Client: My target is a bacterial PTS EIIB type-4 domain-containing protein: MILLLRVDHRLLHGQVAFSWIQNLGADCILIANDSVVNDELRKTTMKLAKPQEVKLVIKNIEDSIQALKSGVTDKYKLFIVVESVEDAYKIAKEVDEIKQINLGGLKARENSRNISKAVNLLEEEENLLKELQSLGIEIEIRQVANDTKVLYR

The starting minibinder is: STEKKLEFIEQILEYGRVNLGFDDAELREMGERAYRYFFLGEKVPLENFDGSVAEDEEEERRRLLQ

Predicted complex (target, then binder):
């Protein structure tokens, strides 16, 4: 069961990730990312950083989509993390079970619009989010699980 | 080699500090885990959804320390 799809440019950001895992009751984390799968330093660091009781799976975006569609993930209380809006869009368009996306952290970049304390969006990223909303997907903004949920508009 | 293991642990700690936002206490704990992994052979598997091991830990260590 997919509990949440979160966008966080840091992927596993320390105590923030732990707060989400605990609040969601997740037993498995999927890091869906095309670069981490080929980066031994990032992979090793993440597996050493994760909570001991939680399974960590790292796959590229295409393999993540195939796993989610296959049903192999259905037995897990699954927390999915991606680093960008584009990656969330690719997954959400293919995986019908995704009805909610969390915007957790996106750093300021040239021409980005500040949406919240931790979230900055490019116009292109906002267009993708609006398309996802038109498909009935709720876009929410929270950095940590205990924050008040704010809907993206 | 011992030198390469220590060098890679330093890279892990730097990544944790800069990219994951870890504080000094978290970095100390991570350093201890990395030491057990690289020097003492503690198992820290990366798994697939079916429970199989995604990568051979001994081969992974060899690749990282090349």
């Amino acid at each position: 069961m997919i509990l949440l799809l979160r966008v966080d440019h840091r992927l596993l950001h320390g105590q923030v990730a732990f707060s989400w895992i605990q609040n969601l009751g997740a037993d498995c984390i999927l890091i869906a990312n095309d670069s981490v799968v080929n980066d031994e330093l990032r992979k090793t660091t993440m597996k050493l950083a994760k909570p001991q009781e939680v399974k960590l799976v790292i796959k590229n975006i295409e393999d993540s989509i195939q796993a989610l569609k296959s049903g192999v993930t259905d037995k897990y209380k699954l927390f999915i993390v991606v680093e960008s809006v584009e990656d969330a869009y690719k997954i959400a368009k293919e995986v019908d079970e995704i009805k909610q996306i969390n915007l957790g952290g996106l750093k300021a970049r040239e021409n980005s619009r500040n949406i919240s304390k931790a979230v900055n969006l490019l116009e292109e990223e906002e267009n993708l989010l609006k398309e996802l909303q038109s498909l009935g997907i709720e876009i929410e903004i929270r950095q940590v699980a205990n924050d008040t949920k704010v809907l993206y508009r | 080699s011992t030198e390469k293991k220590l060098e890679f642990i330093e890279q892990i700690l730097e990544y944790g500090r800069v990219n994951l936002g870890f504080d000094d206490a978290e970095l100390r704990e991570m350093g201890e885990r990395a030491y057990r992994y690289f020097f003492l052979g503690e198992k820290v598997p990366l798994e697939n959804f079916d429970g199989s091991v995604a990568e051979d830990e001994e081969e992974e260590r060899r690749r990282l320390l090349q």

Where does it sit?

Consultant: Its three helices gather around the target's helical stretch from E40 to A49, while a loop places binder F49 in a largely hydrophobic pocket. All structures and outcomes here are computed, not measured. Each variant builds on the best design so far, the template.

Client: What does R33→Y do? The arginine lies against target L48 and hydrogen-bonds to its backbone.

Consultant: It comes out behind in the prediction. Tyrosine keeps the packing but loses the hydrogen bond, which probably explains the cost.

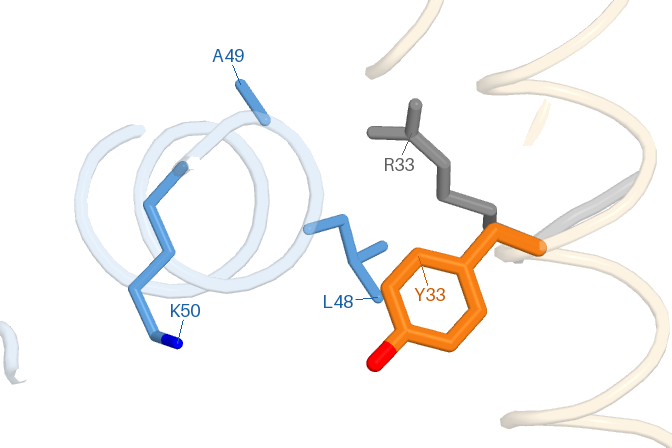
R33→Y beside target L48, A49 and K50, with the old side chain gray, the new one orange and target residues blue. Dashes in these pictures mark polar contacts in a single prediction; the discussion ignores those that don't recur across predictions.

Client: And R63→E, where arginine forms a salt bridge with target E40?

Consultant: The prediction is essentially unchanged. Glutamate finds no lasting partner, so that bridge seems dispensable.

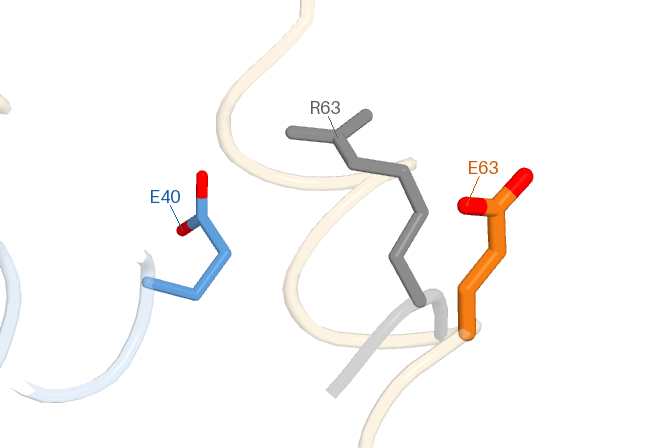
R63→E near target E40.

Client: What about F49→L? The ring touches target C28, L30, V57, K59, A67, V72, T73, Y76 and L78.

Consultant: That is computed to be unfavorable. Leucine retains the backbone hydrogen bond to target Y76 but misses C28, L30, A67 and L78, apparently underfilling the pocket.

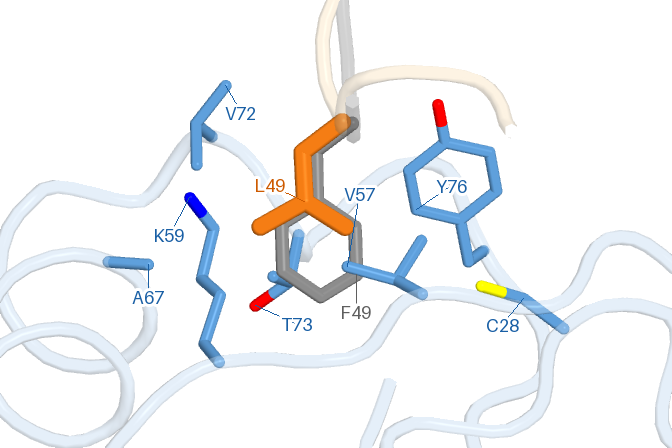
F49→L among target V57, V72 and Y76.

Client: E26→G replaces a side chain hydrogen-bonded to target Q15. How does it fare?

Consultant: It comes out ahead in the prediction and becomes the template. Glycine only grazes Q15, and the contacts don't explain the gain.

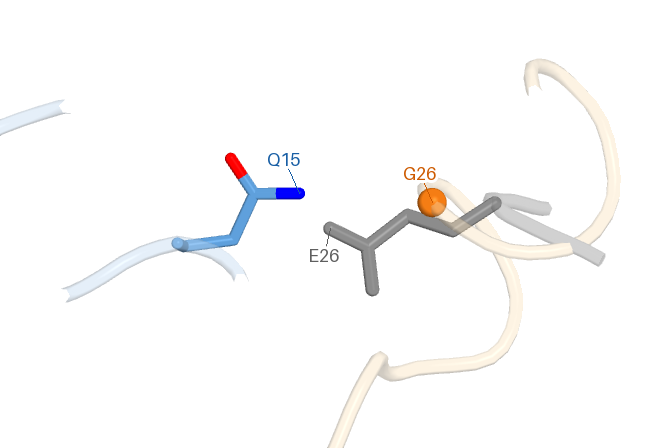
E26→G beside target Q15.

Client: And E55→Q + E60→K? These glutamates pair with target K43 and K47, respectively. Both lie near target E40, and binder E60 hydrogen-bonds to T44.

Consultant: This variant is less likely to bind, by the model. Neither replacement holds a steady contact. Losing the bridges plausibly outweighs any relief from repulsion by E40, though the substitutions aren't separated.

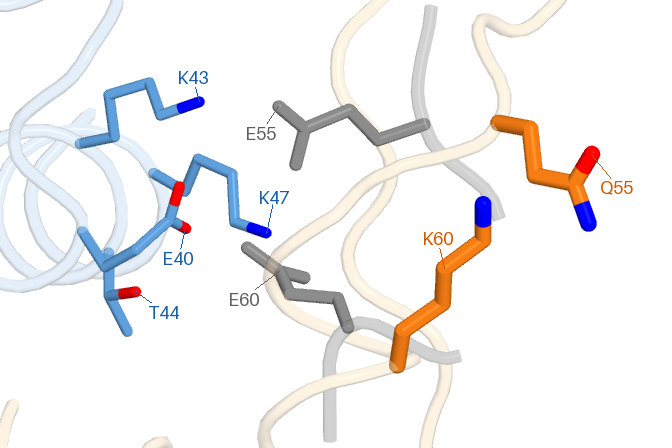
E55→Q + E60→K near target E40, K43, T44 and K47.

Client: What of M30→L, in the second helix? Methionine currently rests on target A49.

Consultant: It is computed to be favorable and is carried forward. Leucine touches both target L48 and A49; its branched shape may fit this nonpolar patch better.

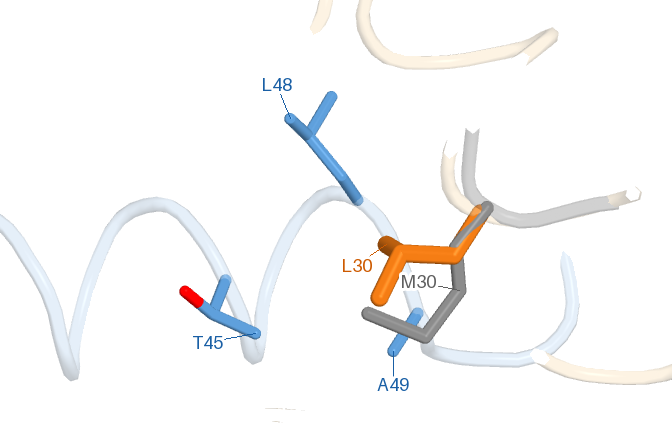
M30→L beside target T45, L48 and A49.

Client: Suppose G26→E restores glutamate where glycine skims target Q15?

Consultant: The prediction stays about level, so glycine remains. Glutamate touches target G14 and Q15 and hydrogen-bonds to the latter's backbone. Glycine's earlier advantage may depend on the surrounding sequence.

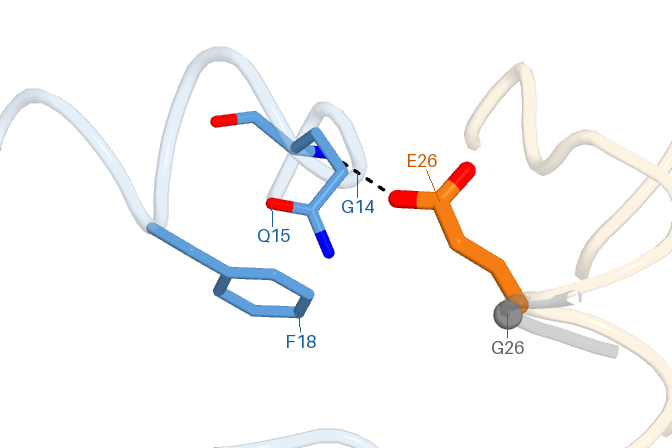
G26→E near target G14, Q15 and F18.

Client: How about Q11→W, where the first helix meets target L41?

Consultant: The prediction puts it behind. Tryptophan still touches L41, but binder F8, Y15 and L20 lose contact with target T44, R42 and M46, respectively. Despite gains elsewhere, its bulk may unsettle this helix.

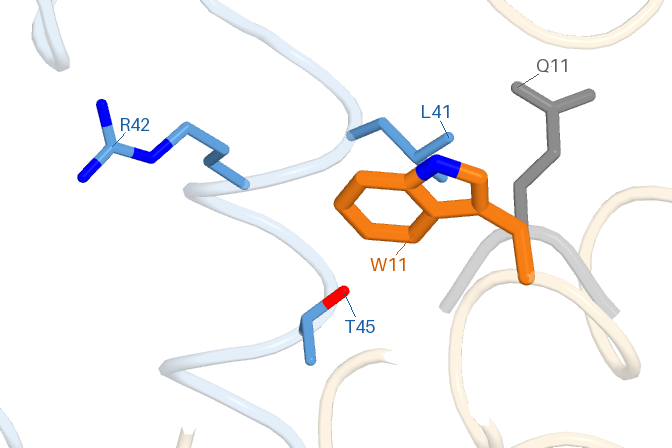
Q11→W beside target L41, R42 and T45.

Client: And R63→L? Here arginine both leans on target E40 and pairs with its charge.

Consultant: It is computed to be roughly neutral. Leucine makes no stable contact, again suggesting that this bridge adds little.

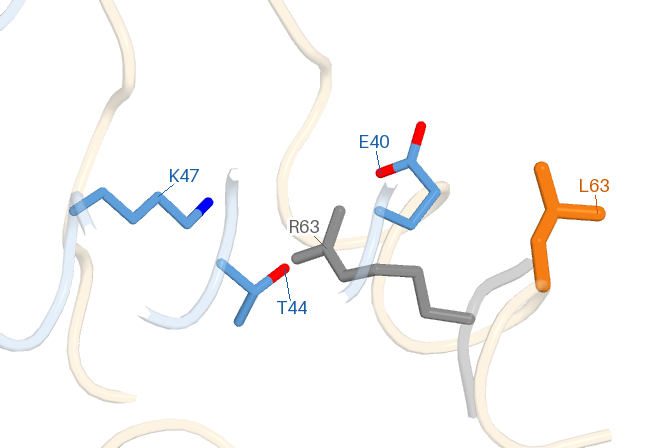
R63→L near target E40, T44 and K47.

Client: What happens with G16→Y + E55→K? Glycine hardly reaches target T45, while glutamate pairs with target K43.

Consultant: Binding is far less likely, by the model. Tyrosine contacts target G14, T45 and A49 and hydrogen-bonds to G14's backbone, yet other first-helix contacts disappear. Lysine loses the bridge. Crowding, charge reversal or both could be responsible.

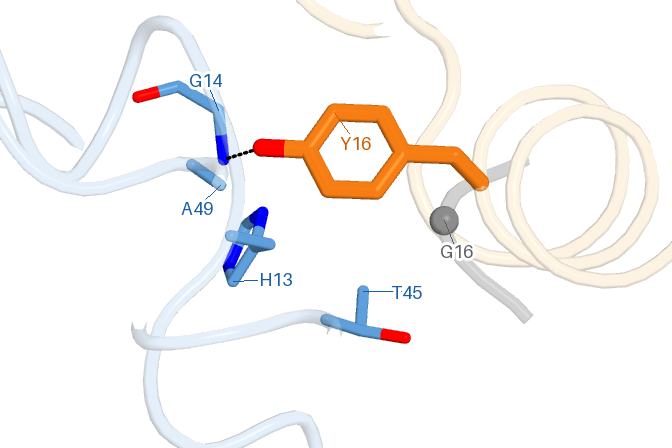
G16→Y among target H13, G14, T45 and A49.

Client: What does F49→T do to the pocket contacts around target V57 and Y76?

Consultant: The variant is computed to be unfavorable. Threonine keeps the backbone hydrogen bond but packs only against target K59 and T73. It is probably too small and polar here.

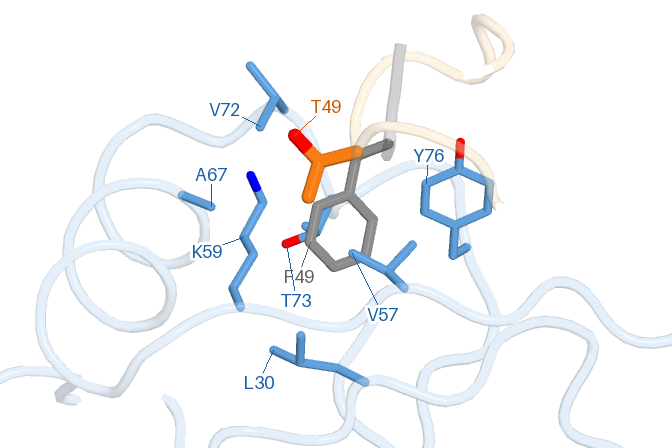
F49→T among target K59, T73 and Y76.

Client: And R17→Y + F49→L? Arginine just brushes target R10, and phenylalanine occupies the pocket.

Consultant: Together they come out behind in the prediction. Tyrosine also only brushes R10, while leucine sheds pocket contacts. Leucine's earlier result suggests it could account for the decline.

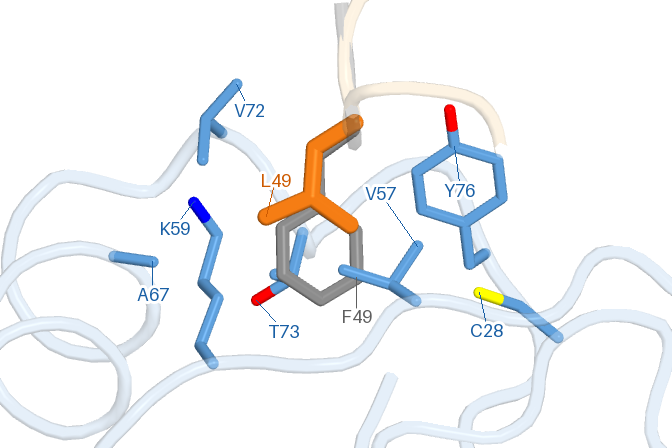
F49→L beside target C28, V57 and Y76.

Client: How about F8→M + G16→L? The ring lies on target L41 and T44, and glycine is at the edge of T45.

Consultant: This pair is computed to be strongly unfavorable. Methionine scarcely reaches L41. Leucine meets T45, but binder L20, F22 and L30 each lose a contact. Both variants enlarging binder G16 fare very poorly, hinting at limited room, though neither isolates it.

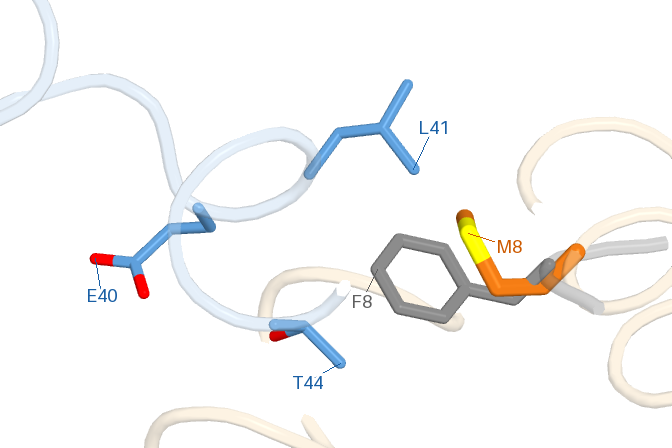
F8→M near target E40, L41 and T44.

Client: What if F49→V replaces the ring in the pocket?

Consultant: By the model, it is less likely to bind. Packing shrinks to target V57, K59 and V72, suggesting that hydrophobicity without reach is insufficient.

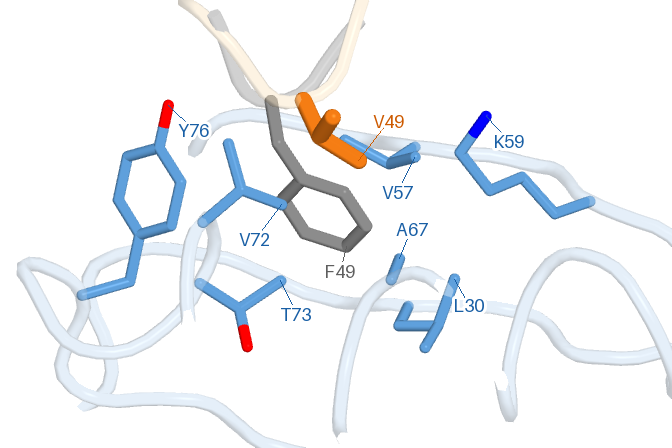
F49→V among target V57, K59 and V72.

Client: And E55→W, at the glutamate paired with target K43 and close to E40?

Consultant: It comes out about even in the prediction and isn't kept. Tryptophan lies against both residues, so packing and reduced repulsion may offset the lost bridge.

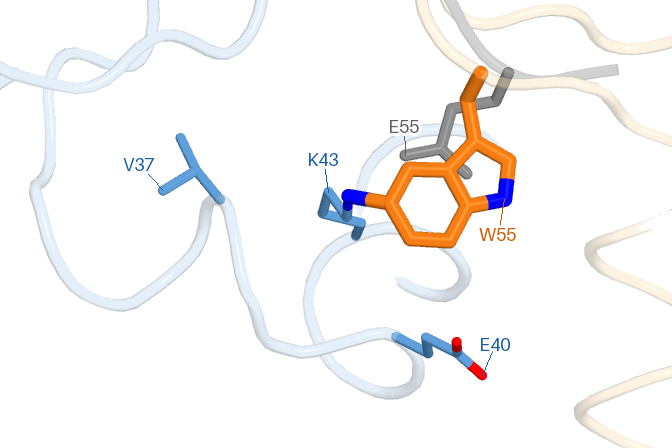
E55→W beside target V37, E40 and K43.

Client: How does F49→I compare, given the ring's reach to target L30 and L78?

Consultant: It falls behind in the prediction. Isoleucine touches the same residues as leucine did, and presumably leaves similar space unfilled.

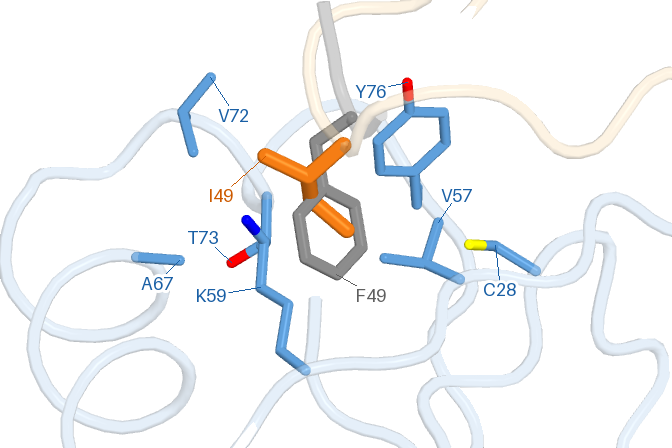
F49→I among target V57, V72 and Y76.

Client: What about F22→T + F49→M? Binder F22 covers target G14, F18 and A49, while F49 sits in the pocket.

Consultant: That comes out far behind in the prediction. Threonine has no lasting contact. Methionine reaches target L30 and L78 but misses C28, K59, A67 and V72. Weakening two aromatic anchors probably compounds the cost, though their shares are unknown.

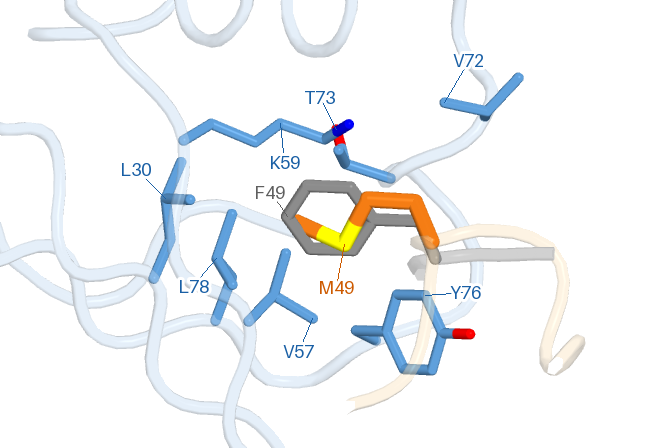
F49→M among target L30, V57, Y76 and L78.

Client: And L30→M + F49→L? Binder L30 touches target L48 and A49, and F49 has its usual pocket contacts.

Consultant: The combination is computed to be unfavorable. Methionine loses target L48 and leucine fills less of the pocket, consistent with the earlier single substitutions.

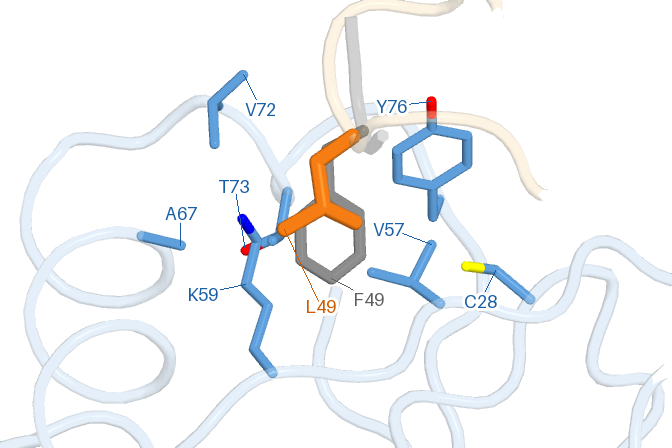
F49→L near target V57, A67 and Y76.

Client: What about F8→V + E57→D? Phenylalanine rests on target L41 and T44; the third-helix glutamate has no steady partner.

Consultant: This variant is more likely to bind, by the model, and becomes the template. Valine only grazes L41, while aspartate forms a salt bridge with target K47. Binder N48 also gains hydrogen bonds to target K55 and K59. The new bridge may help, but neither substitution can be credited alone.

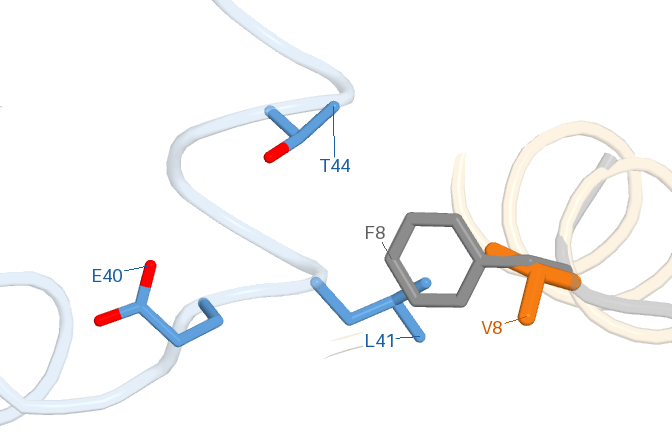
F8→V beside target E40, L41 and T44.

Client: Which design is best overall?

Consultant: The one carrying F8→V + E26→G + M30→L + E57→D: STEKKLEVIEQILEYGRVNLGFDDAGLRELGERAYRYFFLGEKVPLENFDGSVAEDDEEERRRLLQ

It comes out far ahead of the start in the prediction, with a confidently modelled interface.

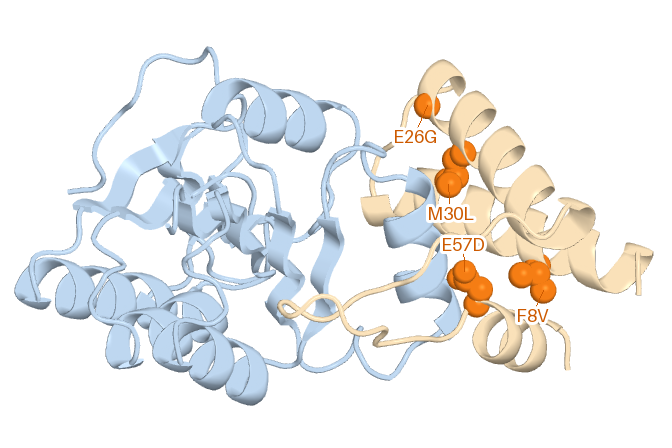
The final complex, with the target pale blue, the binder pale orange and side chains differing from the start as orange spheres.

Client: So what does this target want from a binder?

Consultant: The predictions favor phenylalanine at binder position 49, where leucine, isoleucine, valine and threonine all fall short. Against target L48 and A49, they favor leucine at 30, alongside arginine at 33 hydrogen-bonding to the target backbone. Keeping binder F22 and a tiny residue at 16 also looks preferable, although that evidence comes from paired substitutions.

Acidic binder residues at 55, 57 and 60 appear to suit target K43 and K47, with tryptophan tolerated at 55. Position 63 is permissive, 26 takes glycine or glutamate once leucine occupies 30, and valine at 8 works alongside aspartate at 57. The predictions argue against underfilling the pocket, placing tryptophan at 11 and, more tentatively, adding bulk at 16 or lysines opposite the target's own.